The target is a bacteriocin immunity protein from an unclassified Lactococcus, or possibly one domain of it. The site is a mostly helical surface, rich in glutamates, with some aromatic and aliphatic side chains among them.

Target sequence: MKTKETFLEELYHLVLSVDVTADERPAFLRAKQALEEGQDLQKVALNLKRELSPIMVEQKFSEEGLAFFKRLSKEYLGLGPKGAVFIL

The binder is a nanobody (VHH), starting from this sequence: QVKLQESGGGLVQPGESLTLSCAVSVRNSPILRGGWYRQAPGKQREMVASIRISGTTDYLDSVKGRFTVSRDNTKNTVKLQMNSLKPEDTAIYYCNARVLTKDGSEDYWGQGTQVTVSS

Folding the sequences together gives this model.
Amino acid sequence: MKTKETFLEELYHLVLSVDVTADERPAFLRAKQALEEGQDLQKVALNLKRELSPIMVEQKFSEEGLAFFKRLSKEYLGLGPKGAVFIL
Amino acid sequence: QVKLQESGGGLVQPGESLTLSCAVSVRNSPILRGGWYRQAPGKQREMVASIRISGTTDYLDSVKGRFTVSRDNTKNTVKLQMNSLKPEDTAIYYCNARVLTKDGSEDYWGQGTQVTVSS
């Protein structure tokens, strides 16, 4: 299980990564800001998974973003209908 | 493979300073957190200082104000400036780095460098 600190560390990198696409970056930034504002880690993680799911469907992930999404999806199973997205 | 190499240890007198340096052998993997741990004979390893990719630092209470951790992302180095050294600071100092790879974030450790402050 990732801690809030580790999650923020990874998000900090992703927001600044030159390899992350313009399709991905806003979702990472919103998640980073939500954690900085004190929102619940699990809620932020599940919302981020929901926001990233269309990017997976459209195959618009960077390599780093895809790797992150796969880890995020594995760690935060059991999303309700709002967060459910199939994985290729 | 990620490898960490510490340098800068040695023997000093109380009140003197040392700078420890840790070279982190990475090519395209970001260092999410760098830090220093120490272990004195007969004691458990303890965290001394850490610095995250955001710049946030954390210190062992007994070293606050005397030690400063820093990082250089272009050289992939983590440094520990140790001022006002005391005999109680005598220990083996280990570099730690959390590195983000394709398989996720993992912690890596150096071999350690001896710091001895004469009593």

Numbering is sequential along each chain and follows no antibody scheme. Every structure and binding outcome here comes from computational prediction, not measurement.

At the start, all three binding loops meet the target. In CDR1, P30 rests on target H13 and L32 on target E9. In CDR2, R52, I53 and S54 together cover target E5, E9, Y12 and H13. In CDR3, L100 lies against target E10 and H13, while R98 and S105 hydrogen-bond to target T6 and E10, respectively. Each variant is built from and compared with the reference, the best design so far.

## Variant 1

Q: What does P30V/S105T, in CDR1 and CDR3, do?

A: Computed binding goes down. In the reference, P30 touches target H13 and S105 hydrogen-bonds to target E10. Both replacements branch near the backbone, but the variant has no reliable pose to show whether that matters.

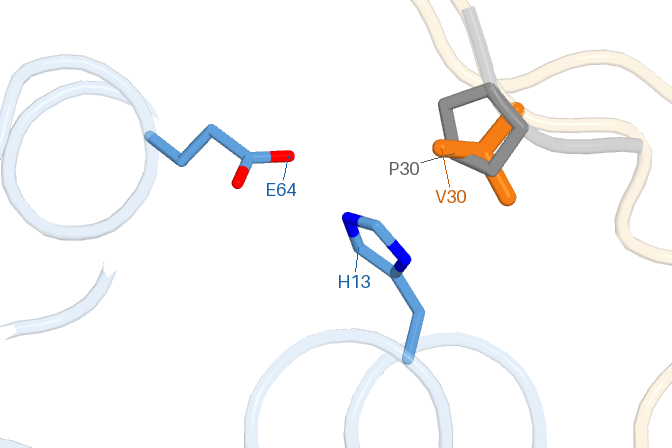
P30V overlaid on the reference pose near target H13 and E64, with the old side chain gray, the new one orange and target residues blue. Each close-up shows one of several predicted models, with close polar atoms joined by dashes; the discussion ignores those that don't recur across predictions.

## Variant 2

Q: How does L32R/R33K, in CDR1, fare?

A: It ranks lower. L32 lies against target E9, which R33 only grazes, and the mutated binder cannot be placed with confidence. Extra positive charge is apparently not enough, even on an acidic surface.

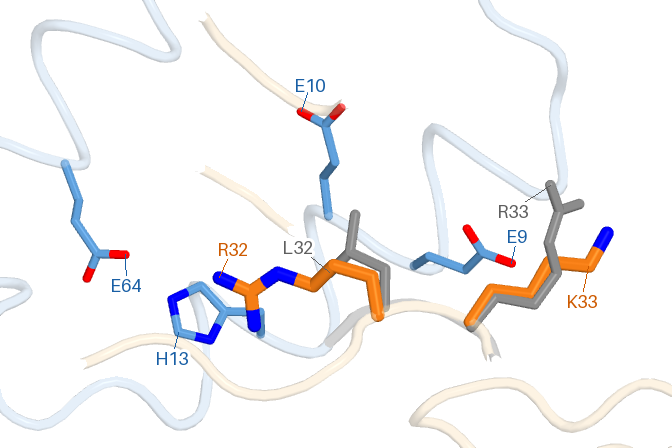
L32R/R33K laid onto the reference pose, with target E9, E10, H13 and E64.

## Variant 3

Q: What happens with L32H/I53R, across CDR1 and CDR2?

A: Predicted binding is weaker. Both original residues contact target E9, and I53 also meets target Y12 and H13. Polar replacements may spoil this packing, though their own contacts are uncertain.

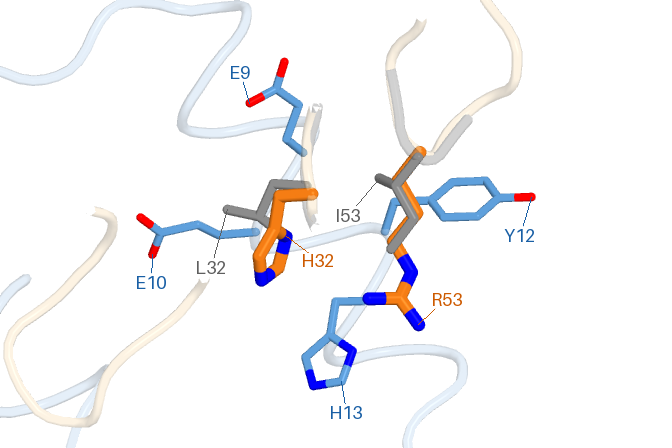
L32H/I53R laid onto the reference pose, with target E9, E10, Y12 and H13.

## Variant 4

Q: Where does R33K/L100V, in CDR1 and CDR3, land?

A: It scores below the reference, with no dependable pose. Valine may be too short to reach target E10 and H13 as L100 does, but the swap at binder position 33, near target E9, could also contribute.

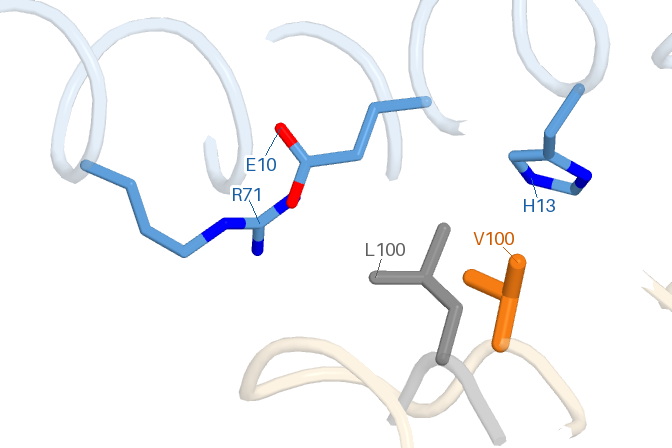
L100V with target E10, H13 and R71.

## Variant 5

Q: What comes of R52K/S105N, in CDR2 and CDR3?

A: The calculation disfavors it. R52 touches target E5 and forms a salt bridge with target E9, while S105 hydrogen-bonds to target E10. Lysine and asparagine could in principle do similar work, but no trustworthy complex emerges.

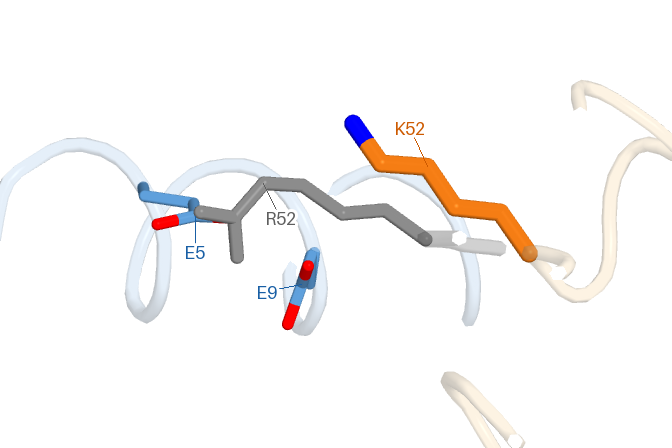
R52K with target E5 and E9.

## Variant 6

Q: And S54D/D103V, in the same two loops?

A: This variant ranks lower. S54 sits against target Y12, and D103 only brushes target R71. A carboxylate may suit the aromatic neighbor poorly, although the new pose is too uncertain to tell.

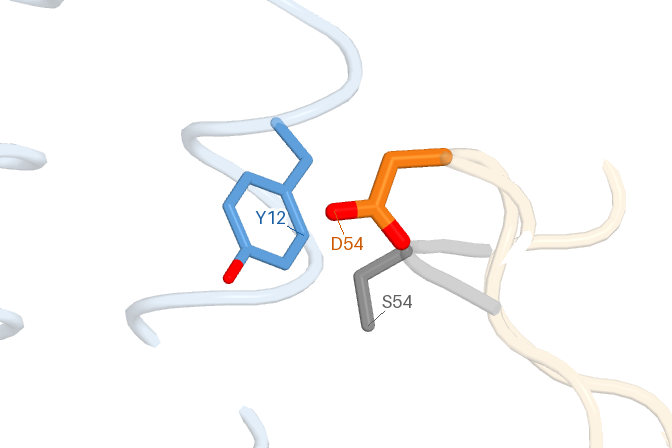
S54D with target Y12.

## Variant 7

Q: What follows from T56S/D103S, again in CDR2 and CDR3?

A: Computed binding is about the same, and the reference stays. Binder position 56 has no lasting contact before or after, and position 103 still just skims target R71. Both seem peripheral.

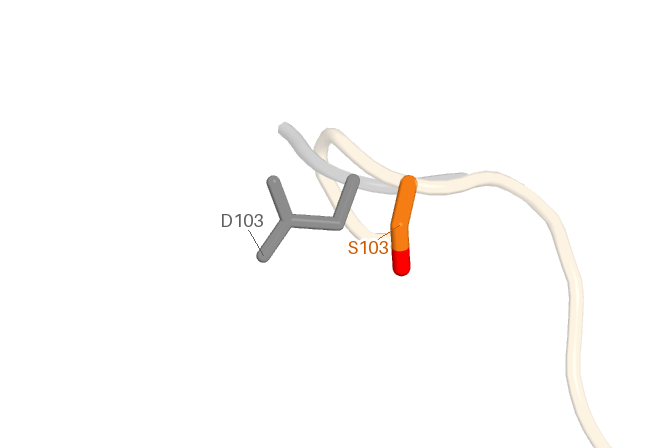
D103S, with no target residue close enough to be drawn.

## Variant 8

Q: How does P30I/I53L, in CDR1 and CDR2, compare?

A: It scores below the reference. P30 and I53 both contact target H13, and the variant finds no convincing placement. The replacements are still nonpolar, so shape or loop rigidity may be at issue.

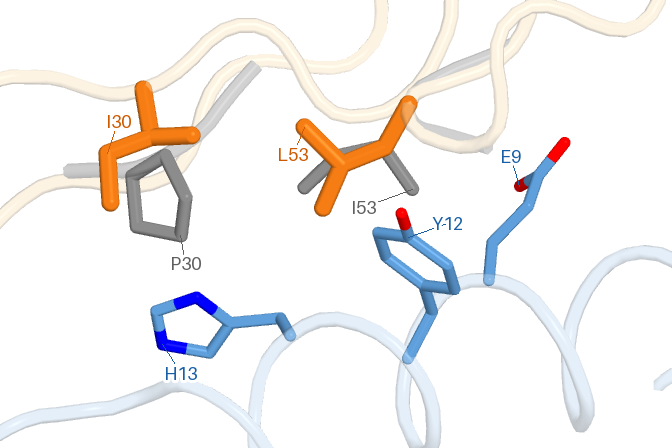
P30I/I53L laid onto the reference pose, with target E9, Y12 and H13.

## Variant 9

Q: What about I53L/G104K, in CDR2 and CDR3?

A: Predicted binding weakens, and the pose is unreliable. Leucine may fit target E9, Y12 and H13 less well than isoleucine. Alternatively, the loop may need the flexibility of G104, which scarcely meets target R71.

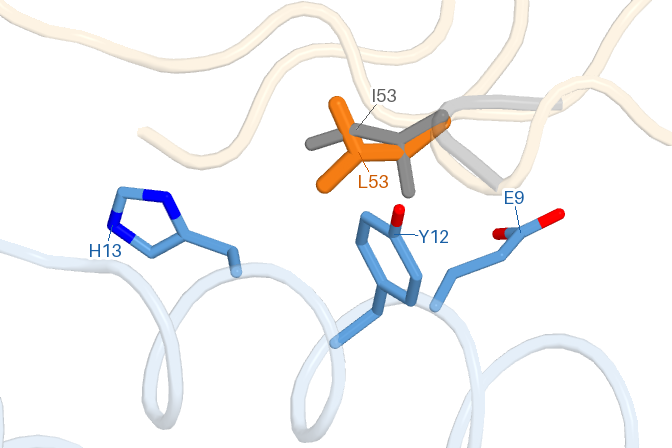
I53L laid onto the reference pose, with target E9, Y12 and H13.

## Variant 10

Q: What does I53L/S54I do within CDR2?

A: Computed binding drops. Both original residues lean on target Y12, and the new contacts cannot be established. Every variant with I53L ranks lower, which casts suspicion on it, but none tests it alone.

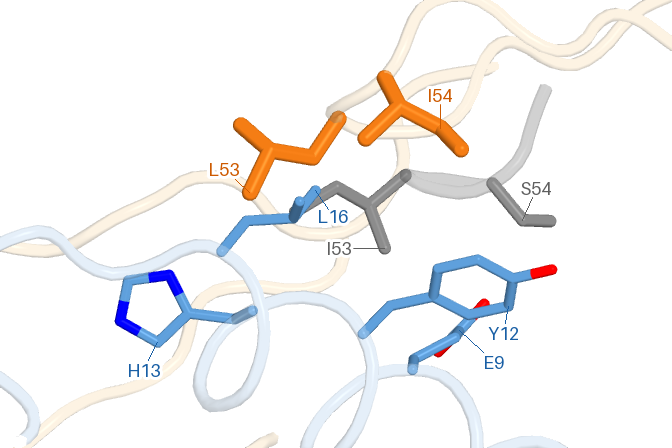
I53L/S54I with target E9, Y12, H13 and L16.

## Variant 11

Q: Where does P30E/G104K, in CDR1 and CDR3, rank?

A: Lower, so the starting design remains the reference. Charged residues replace the proline on target H13 and the glycine near target R71. Without a credible pose, the contacts cannot say which matters.

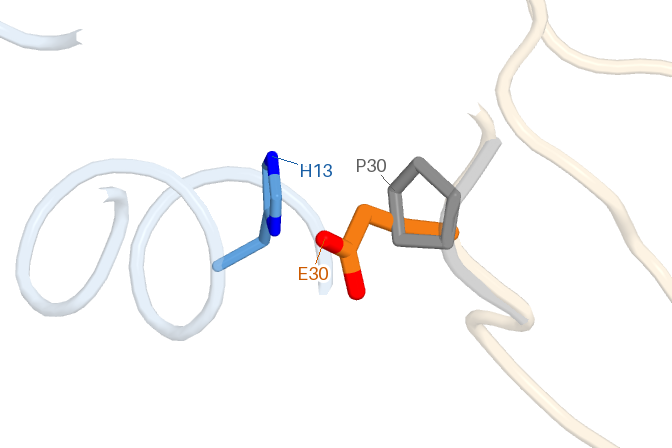
P30E laid onto the reference pose, with target H13.

## Variant 12

Q: What happens with L100W/K102N, both in CDR3?

A: Predicted binding is far stronger, and this becomes the reference. W100 keeps leucine's contacts with target E10 and H13, extends to target L14, E64 and F68, and hydrogen-bonds to that E64. Where K102 only grazed target A67 and R71, N102 rests on the alanine, makes a backbone hydrogen bond with the arginine and hydrogen-bonds to target E63.

Elsewhere, L32 gains contact with target H13, and S105 adds packing and a backbone hydrogen bond with target E10. Tryptophan's broad ring and NH donor plausibly help span the site, but the gain belongs to the pair.

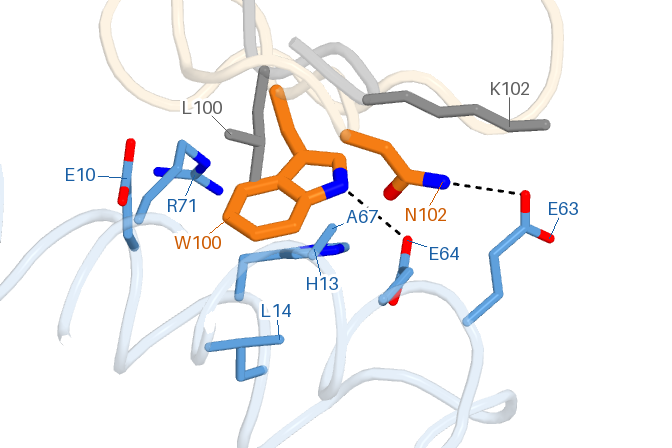
L100W/K102N with target E10, H13, L14, E63, E64, A67 and R71.

## Variant 13

Q: How does P30E/E106V, in CDR1 and CDR3, fare?

A: It ranks higher, and both mutations are kept. The contacts do not explain why. E30 gives up proline's packing on target H13 and sits near the like-charged target E64, while binder position 106 has no stable contact either way. Also lost are a salt bridge from R52 to target E5, the N102 hydrogen bond to target E63 and the S105 backbone bond to target E10.

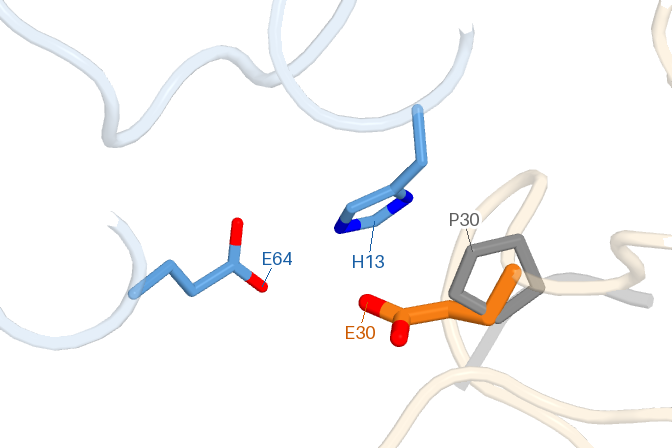
P30E with target H13 and E64.

## Variant 14

Q: What comes of S29D/S54T, in CDR1 and CDR2?

A: Computed binding goes up, giving a new reference. S29 hardly reached target H13, whereas D29 makes both backbone and side-chain hydrogen bonds with it. T54 stays on target Y12 and adds target L8, probably through its extra methyl group. Binder R27 also gains a hydrogen bond to target S17 and salt bridges to target D19 and E64. Either mutation, or both, could be responsible.

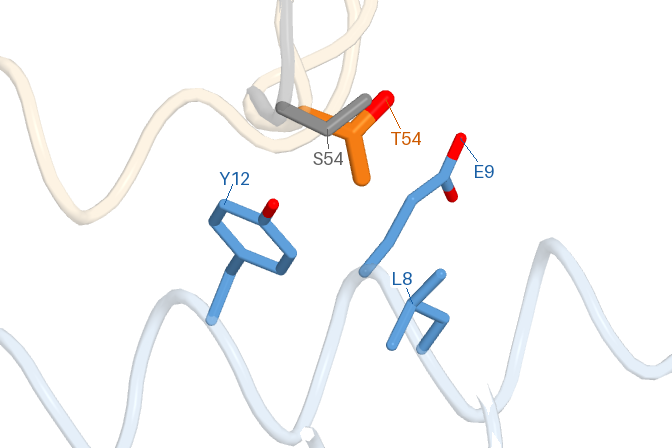
S54T with target L8, E9 and Y12.

## Variant 15

Q: What does R33Y/N102D, in CDR1 and CDR3, do?

A: It scores far below the reference. By now R33 forms a salt bridge with target E9, and Y33 holds no contact in its place. D102 retains asparagine's contacts with target A67 and R71 but puts negative charge beside target E63 and E64. Lost attraction and added repulsion probably outweigh a new bridge from binder R98 to target E9.

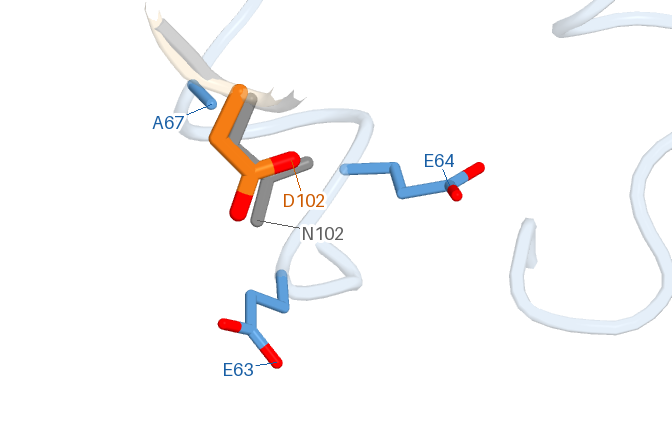
N102D with target E63, E64 and A67.

## Variant 16

Q: And R33L/R52N, in CDR1 and CDR2?

A: The calculation disfavors it, so the reference stands. L33 loses the bridge to target E9. N52 touches and hydrogen-bonds to that glutamate, whereas the reference's R52 bridges both target E5 and E9. Binder R98 again picks up target E9, and R27 loses its bond to target S17. Neutral side chains seem a poor exchange for arginines at this acidic patch.

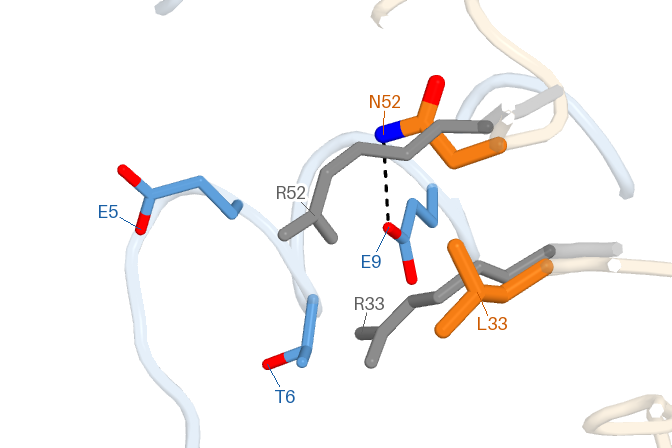
R33L/R52N with target E5, T6 and E9.

## Variant 17

Q: Where does E30Y/N102R, in CDR1 and CDR3, land?

A: It scores above the reference and replaces it. Y30 removes the like charge near target E64, hydrogen-bonds to it, and lies against both it and target H13. R102 keeps the contacts with target A67 and R71 and trades packing on target E64 for packing and a salt bridge with target E63.

W100 gains a hydrogen bond to target E10 but leaves target L14, I53 leaves target H13, and R27 loses its bridge to target E64. Better charge matching is a likely reason for the net gain, though neither mutation is tested alone.

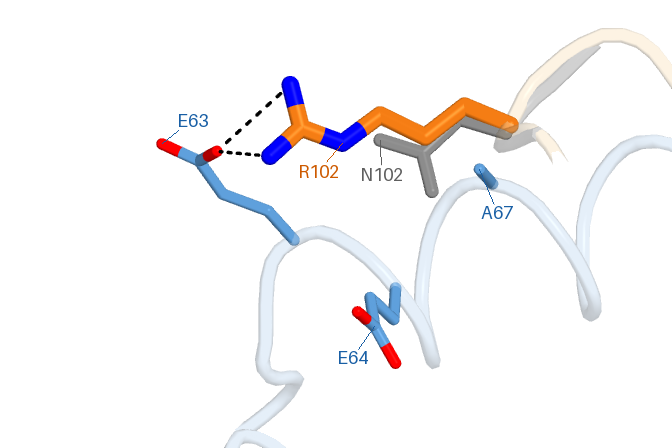
N102R with target E63, E64 and A67.

## What this target wants

Variant 17 is the best design overall. It carries S29D/P30Y/S54T/L100W/K102R/E106V, ranks far higher than the start and has a confidently predicted interface.

Final sequence: QVKLQESGGGLVQPGESLTLSCAVSVRNDYILRGGWYRQAPGKQREMVASIRITGTTDYLDSVKGRFTVSRDNTKNTVKLQMNSLKPEDTAIYYCNARVWTRDGSVDYWGQGTQVTVSS

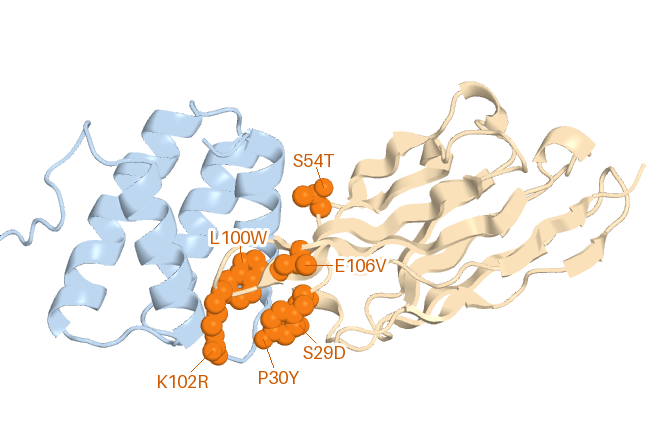
The whole final complex, with the target pale blue, the binder pale orange and side chains that differ from the start as orange spheres.

The predictions favor arginines placed at the target's acids: binder R27 at target D19, R33 at E9, R52 at E5 and E9, and R102 at E63. They also favor aromatics that can hydrogen-bond, with binder Y30 and W100 both covering target H13 and E64. Binder D29 supplies a polar partner for target H13, while compact side chains provide packing: L32 and I53 on target E9, and I53 and T54 on target Y12.

Because the mutations come in pairs, the warnings are inferences. The calculations disfavor designs that swap binder R33 for a neutral residue, replace R52 or I53, shorten position 100, put an acid at 54 or 102, or make position 32 polar. Positive charge alone does not ensure stronger predicted binding, and it appears most useful where it can reach a particular target carboxylate.